# Antibody Fv variants against a PemK/MazF family toxin

The target is a type II toxin-antitoxin system PemK/MazF family toxin from Aerococcaceae.

Target sequence: MVKQFDIAVIDLDPARGHEKGKTRPVLIVNNEMMTESAGFVWAMPITERPAKYPMDLKLKTEKNAVQGIIDTVQIRCLDYDNRNGRVVDHLVEDLHQDVLDTIMAHIDPEFPQKYTTVHQIMG

Starting Fv, numbered sequentially along each chain: VH: QVQLVQSGAEVKKPGASVKVSCKASGYTFTDYDIHWVRQAPGQGLEWMGWIWPGDGITNYAQKVQGRVTMTADTSTSTAYMDLRSLRSDDTAVYYCARDTDTRALDVWGQGTTVTVSS VL: DIVMTQTPLSLSVTPGQPASISCKSSQSLLDFFDITSLYWYLQKPGQPPQLLIYEASNRASGVPDRFSGSGSGTDFTLKISRVEAEDVGIYYCMQYLQGPATFGQGTKVEIK

Here is the predicted structure of the unmutated complex.
Amino acid sequence: MVKQFDIAVIDLDPARGHEKGKTRPVLIVNNEMMTESAGFVWAMPITERPAKYPMDLKLKTEKNAVQGIIDTVQIRCLDYDNRNGRVVDHLVEDLHQDVLDTIMAHIDPEFPQKYTTVHQIMG
Amino acid sequence: QVQLVQSGAEVKKPGASVKVSCKASGYTFTDYDIHWVRQAPGQGLEWMGWIWPGDGITNYAQKVQGRVTMTADTSTSTAYMDLRSLRSDDTAVYYCARDTDTRALDVWGQGTTVTVSS
Amino acid sequence: DIVMTQTPLSLSVTPGQPASISCKSSQSLLDFFDITSLYWYLQKPGQPPQLLIYEASNRASGVPDRFSGSGSGTDFTLKISRVEAEDVGIYYCMQYLQGPATFGQGTKVEIK
């Protein structure tokens, strides 16, 4: 059972079950109730360095088994069970709130945030 | 250019603590991890852990977990490694090293000799 | 923990002759981006280690062309095409595919 802030590798290629897809790391950001009831996850892709966008987050993990950048802009709803997912690491607790803040920052224009300086630069 | 300069040699008794400093210059201190690696006399290299000065996040080798604290002072660009409850087998040269975007340790401090003897 | 095994542990080389050092890992060092997390360091007498090769085959800045790294999966090789007096020291391979980072035992290279 995948849990919030697990780092999983999944098949991201839409070649569902018929062909081998490419395995890519993702960060699971939804709560467990969503996954338990529907089998879906909200996942942020993990990409190679360097960071390209202001809300990209440097990845730190408990096992140091995954490196890269959390692509917080490209959150995806994925059918975890049908993508051969397996958990390989977990996001360090120190970054949990930062990830949640990026979600709110993408949704709520009034949300104060330290990862985008749009309000600070323009204000 | 990029430099890591460590504090001087230390002689300690078993049960004491030691705090080694590592002052960084020539780059943005908060962008890169600082690793600590030690080398006992006549032995190979042993990784102890790292700190990311940006957020103070740390990761410690299991062998030293519970006895080590790594910290960073961003105002002075200095990383610290505090090793407590010293044993004679903690006698080693302690190095700090910068991690690059490729996980390579590309710049090393000069080393700090810590001798633990009764 | 990933175990790194170097052979030989000691090597005496006539100046100008080639040298080859093997490093084997207990599991593949290929990451999820098809990058090999294998690194080589040289520790000259009385000095800290210095980076030679990163990601199995890329020379670090300032490292002479006579040093080359190769290999994939679990088997890696550092080659020195013509050993010079300044190449004396202990060579270490390191993996950092995952924590903890681990080193080989070291290969001492001497001039005979």

All structures and binding outcomes here are computational predictions, and none has been measured.

## Step 1: VH p.Arg103Met

VH Arg103, in CDR-H3, hydrogen-bonds to the backbone of target Asn64 and to target Gln67, against which it also rests. Methionine is predicted to diminish binding sharply, so the starting design remains the template, the best design so far. No reliable pose emerges, plausibly because methionine's side chain cannot donate hydrogen bonds.

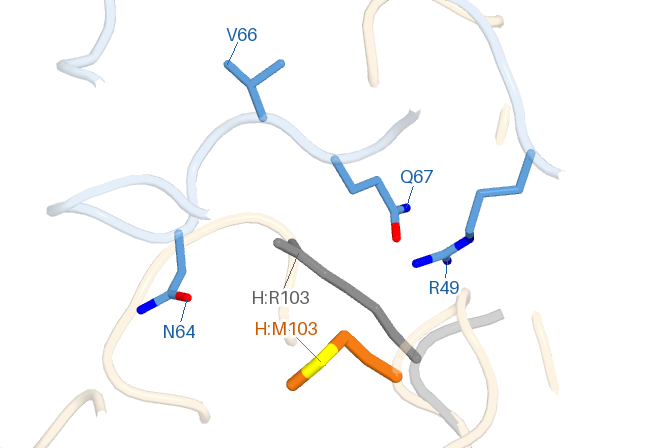
VH p.Arg103Met is overlaid on the template's pose, with the old side chain gray, the new one orange, and target Arg49, Asn64, Val66 and Gln67 blue. Only one of the repeated predictions is pictured each time, with dashes for its possible hydrogen bonds; only those that persist from model to model count as bonds in the text.

## Step 2: VL p.Phe33Tyr

VL Phe33, in CDR-L1, nestles against target Pro25, Ile46, Thr47 and Glu48. The tyrosine variant ranks far worse and is dropped. Its placement is uncertain, but the site may lack room or a partner for the added hydroxyl.

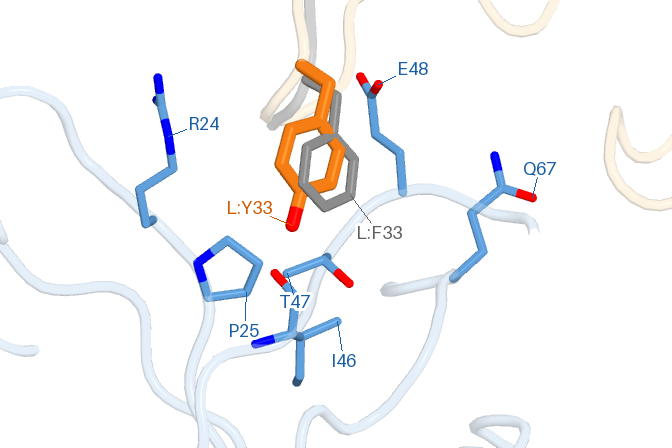
VL p.Phe33Tyr is overlaid on the template's pose near target Pro25, Ile46, Thr47 and Glu48.

## Step 3: VH p.Thr102Asp and VL p.Gln98Asp

VH Thr102 in CDR-H3 has no steady target contact, while VL Gln98 in CDR-L3 leans on target Ala65. The double mutant is expected to be a much weaker binder and is not kept. It has no dependable pose. Burying a new charge could be costly, though neither mutation can be blamed alone.

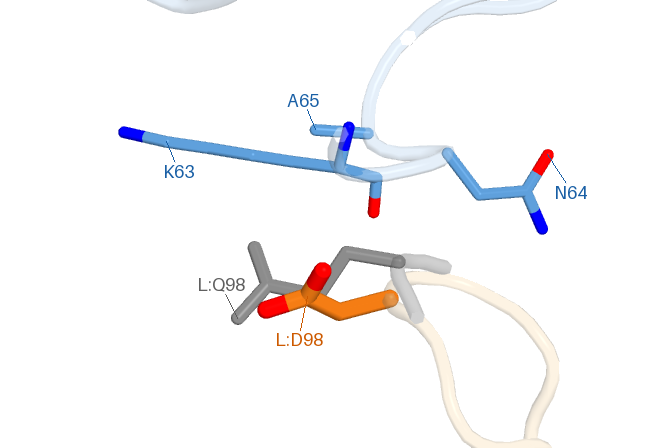
VL p.Gln98Asp is shown with target Lys63, Asn64 and Ala65.

## Step 4: VH p.Arg103Asn

Asparagine now replaces the arginine that engages target Asn64 and Gln67. This variant ranks far worse, and arginine stays. No convincing complex is modelled. Asparagine can donate hydrogen bonds, so side-chain geometry probably matters as well as polarity.

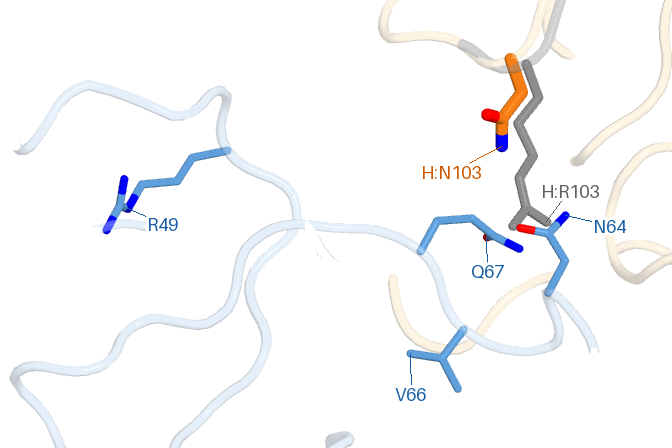
VH p.Arg103Asn is shown with target Arg49, Asn64, Val66 and Gln67.

## Step 5: VH p.Trp52Gln and VH p.Asp101Glu

VH Trp52 in CDR-H2 lies against target Lys58 and Lys60, and VH Asp101 in CDR-H3 against target Arg49. Together the mutations are predicted to diminish binding greatly, and both are discarded. The pose is unresolved. Losing a broad ring beside the lysines' hydrocarbon stems is a plausible cause, but the two effects cannot be separated.

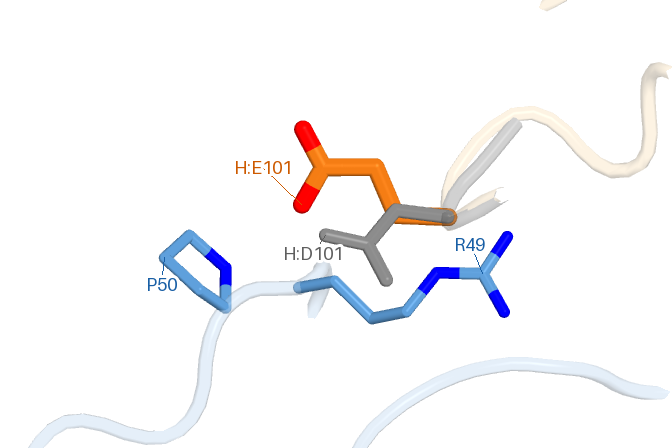
VH p.Asp101Glu is overlaid on the template's pose beside target Arg49 and Pro50.

## Step 6: VL p.Ile35Lys

VL Ile35, in CDR-L1, only grazes target Glu48. Lysine is predicted to boost binding, and this variant becomes the template. VL Lys35 forms a salt bridge with that glutamate, so the gain likely comes from turning a marginal contact into a charge pair.

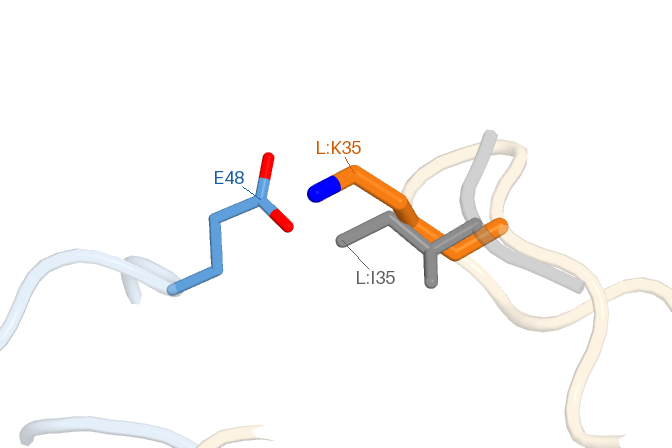
VL p.Ile35Lys is shown with target Glu48.

## Step 7: VH p.Trp52Asp and VL p.Gly99Glu

In this template, VH Trp52 contacts target Lys58, Lys60 and Ile121. VL Gly99, in CDR-L3, shares a backbone-to-backbone hydrogen bond with target Lys63. The pair ranks far worse and is set aside. With no trustworthy pose, the cause stays open: lost aromatic packing, a loop that needs glycine's flexibility, or both.

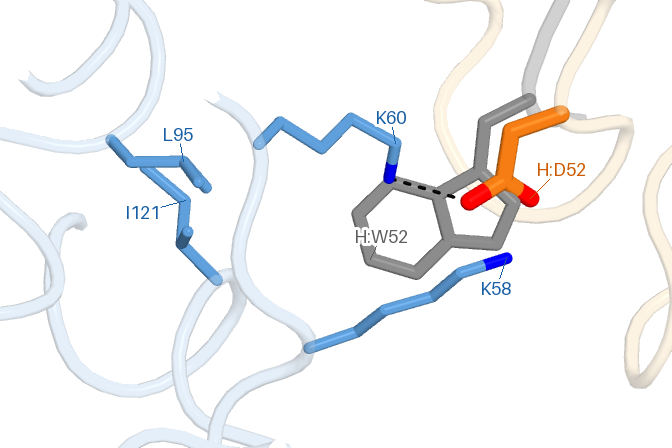
VH p.Trp52Asp is shown with target Lys58, Lys60, Leu95 and Ile121.

## Step 8: VL p.Phe33Ser

Serine replaces the ring that sits against target Pro25 and Ile46 through Glu48. A far weaker binder is expected, so phenylalanine remains. The variant cannot be placed with confidence. Taken with tyrosine, this suggests that the site favors a closely fitting nonpolar side chain.

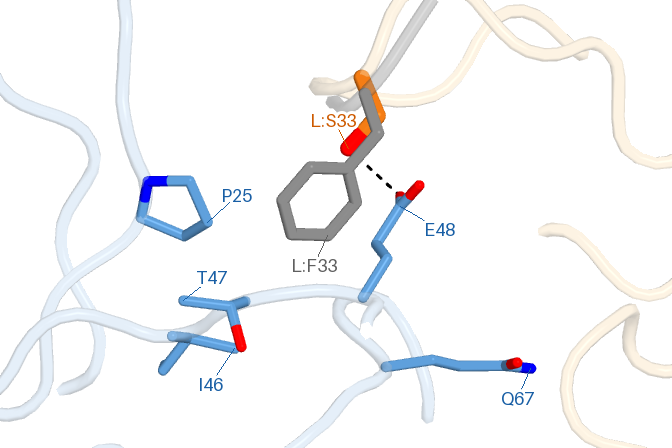
VL p.Phe33Ser is shown with target Pro25, Ile46, Thr47 and Glu48.

## Step 9: VL p.Leu97Val

VL Leu97, in CDR-L3, just brushes target Asn64 and Ala65. Valine ranks better and joins the template. It touches the same residues just as lightly, so the contacts do not explain the gain.

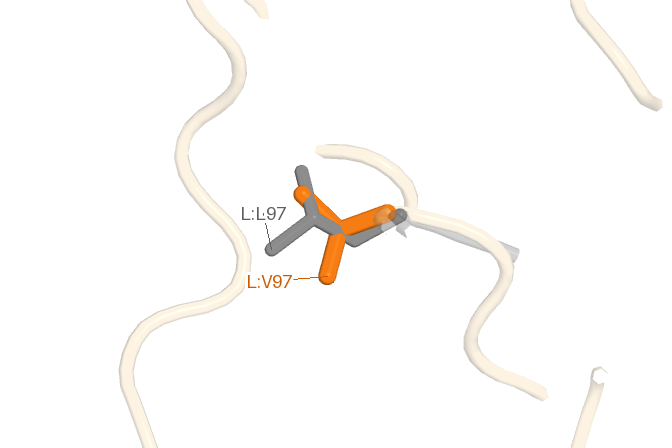
VL p.Leu97Val is shown, with no target residue near enough to draw.

## Step 10: VH p.Asp33Thr

VH Asp33, in CDR-H1, forms salt bridges with target Lys58 and Lys60. Threonine is predicted to diminish binding severely and is not adopted. No clear pose results. A small neutral side chain presumably gives up the charge pairing and offers little in exchange.

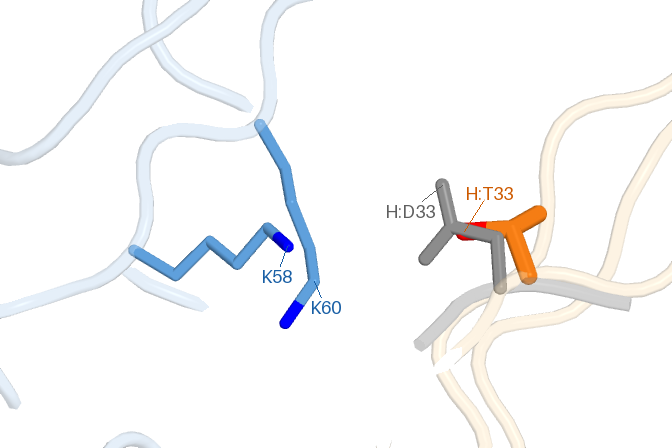
VH p.Asp33Thr is shown with target Lys58 and Lys60.

## Step 11: VH p.Asp33Trp

The same aspartate, paired with target Lys58 and Lys60, becomes tryptophan. The variant ranks about the same, and the template is unchanged. The ring lies against both lysines, which find other salt-bridge partners: VH Asp101 for Lys58 and VH Asp55 for Lys60. VH Asp55 is no longer close to target Asp98, and VH Trp50 gains a hydrogen bond to target Asn64, while VH Asp31 loses its backbone bond to target Lys58. Packing and rearranged charge pairs appear to offset the losses.

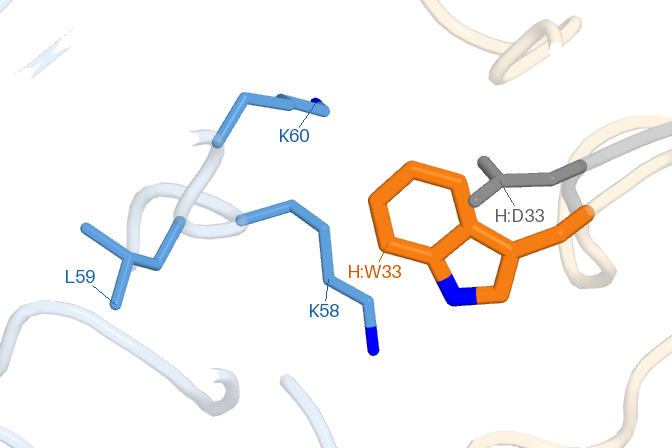
VH p.Asp33Trp is shown with target Lys58, Leu59 and Lys60.

## Step 12: VH p.Tyr32His and VH p.Asp55Lys

VH Tyr32 in CDR-H1 scarcely reaches target Lys58, and VH Asp55 in CDR-H2 sits near the like charge of target Asp98. This variant is expected to be a stronger binder, and both mutations enter the template. VH His32 remains marginal, whereas VH Lys55 forms a salt bridge with target Asp98. Replacing repulsion with attraction is the likelier explanation, although neither mutation is tested alone.

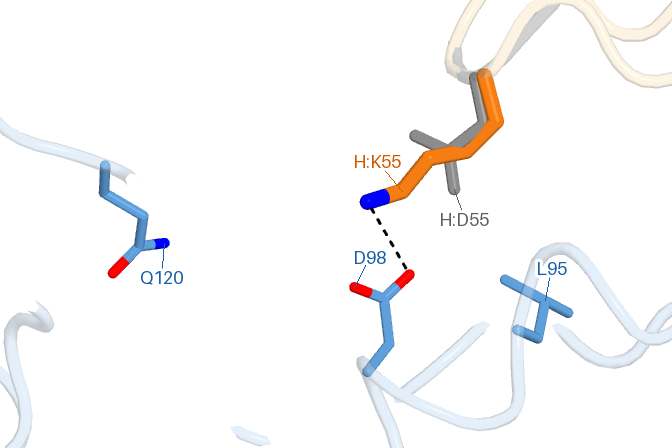
VH p.Asp55Lys is shown with target Leu95, Asp98 and Gln120.

## Step 13: VL p.Val97Tyr

VL Val97 makes only glancing contact with target Asn64 and Ala65. Tyrosine ranks worse, so valine is retained. Its own contacts are equally faint, but VL Phe32 loses its packing against target Ala65. With valine also ahead of leucine, bulk here may disturb the neighboring loops.

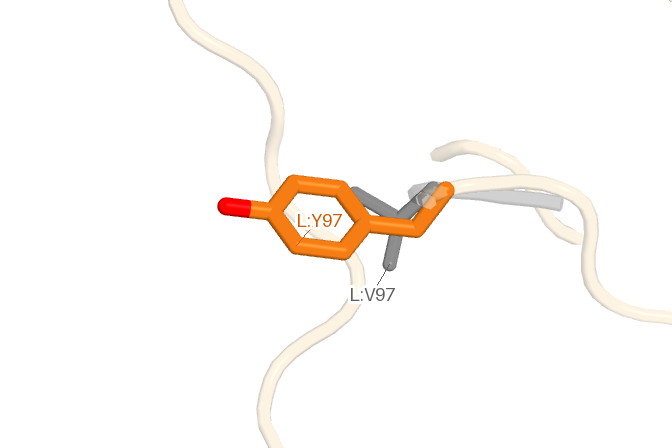
VL p.Val97Tyr is shown, with no target residue within drawing range.

## Step 14: VH p.Asp101Trp

In the current template, VH Asp101 merely skims target Gln67. Tryptophan leaves predicted binding essentially unchanged and is not carried forward. Its ring meets target Glu48, Arg49 and Pro50, but VL Glu55 now lies near target Glu48. That repulsion may cancel the benefit of added packing.

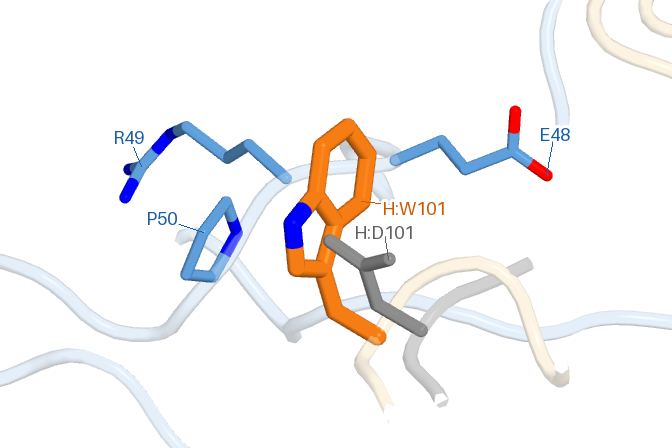
VH p.Asp101Trp is shown with target Glu48, Arg49 and Pro50.

## Step 15: VH p.Arg103Ser

VH Arg103 still bonds to the backbone of target Asn64 and rests on target Gln67. Serine is predicted to diminish binding, and the template keeps arginine. Serine hydrogen-bonds to target Gln67, as does the backbone of VL Tyr96. VH Trp52 and VL Lys35 gain packing on target Leu95 and Glu48, respectively, while VL Phe32 loses target Ala65. All three replacements tried here are consistent with arginine's long reach to a backbone acceptor being hard to reproduce.

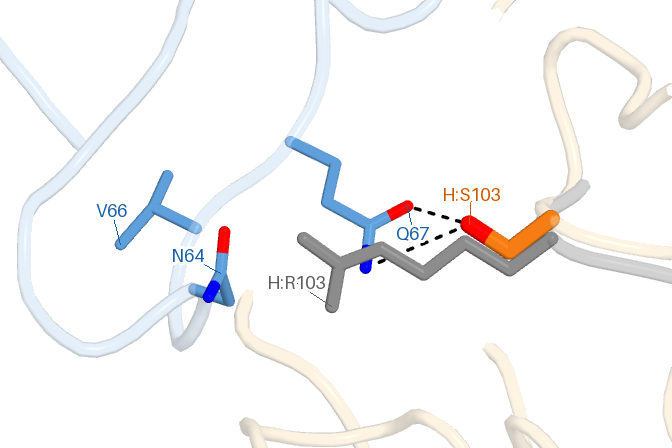
VH p.Arg103Ser is shown with target Asn64, Val66 and Gln67.

## Step 16: VH p.Ile57Thr

VH Ile57, in CDR-H2, sits against the helical target residues Asp94 and Leu95. With threonine the Fv is expected to be a weaker binder, so isoleucine stays. Threonine contacts target Val92 and hydrogen-bonds to target Asp94, and VH Trp50 and VL Tyr96 gain hydrogen bonds to target Asn64. However, the contact with target Leu95 disappears, as does that between VL Phe32 and target Ala65. The new polar bonds apparently do not repay the lost nonpolar packing.

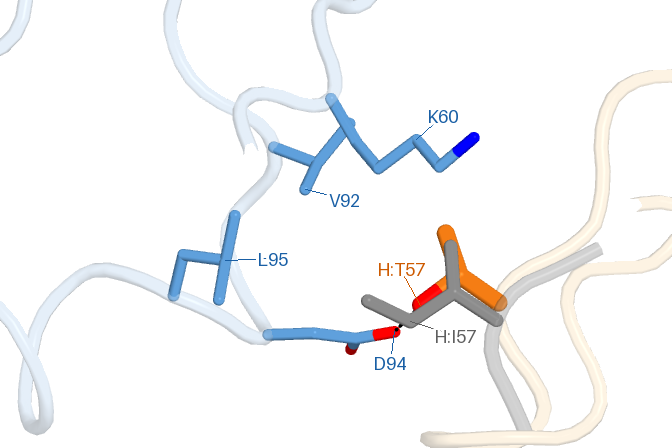
VH p.Ile57Thr is shown with target Lys60, Val92, Asp94 and Leu95.

## The final design

The best design is the template from step 12, carrying VH p.Tyr32His, VH p.Asp55Lys, VL p.Ile35Lys and VL p.Leu97Val. It ranks far better than the start, and its interface is predicted with confidence.

Final Fv: VH: QVQLVQSGAEVKKPGASVKVSCKASGYTFTDHDIHWVRQAPGQGLEWMGWIWPGKGITNYAQKVQGRVTMTADTSTSTAYMDLRSLRSDDTAVYYCARDTDTRALDVWGQGTTVTVSS VL: DIVMTQTPLSLSVTPGQPASISCKSSQSLLDFFDKTSLYWYLQKPGQPPQLLIYEASNRASGVPDRFSGSGSGTDFTLKISRVEAEDVGIYYCMQYVQGPATFGQGTKVEIK

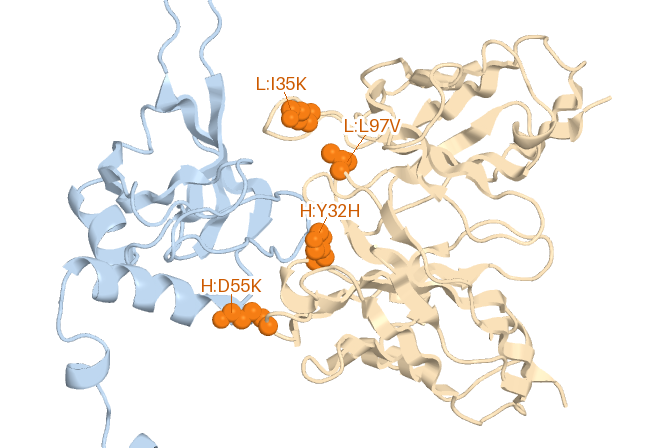
The whole final complex shows the target in pale blue and the Fv in pale orange, with side chains that differ from the start as orange spheres.

## What this target wants from a binder

The predictions favor complementary charges: lysine at VL 35 for target Glu48, probably lysine at VH 55 for target Asp98, and aspartate at VH 33 for target Lys58 and Lys60. Tryptophan is tolerated at VH 33, but threonine is not. VH Trp50 and Trp52 add aromatic packing at this lysine patch, though neither is tested in isolation.

They also favor nonpolar side chains at VL Phe33, beside target Pro25 and Ile46, and at VH Ile57, beside target Leu95. VL Phe32, never varied, covers a hydrophobic patch that includes target Val9, Val66 and Val88. Along the target loop from Lys63 to Gln67, they prefer arginine at VH 103 and compact valine at VL 97.

The changes to avoid are replacing VH Arg103, putting hydroxyl-bearing residues at VL 33 or VH 57, and adding bulk at VL 97. Acidic residues at VH 52, VH 102, VL 98 and VL 99 are suspect too, but only on the evidence of paired mutations. Extra contacts alone do not ensure stronger predicted binding.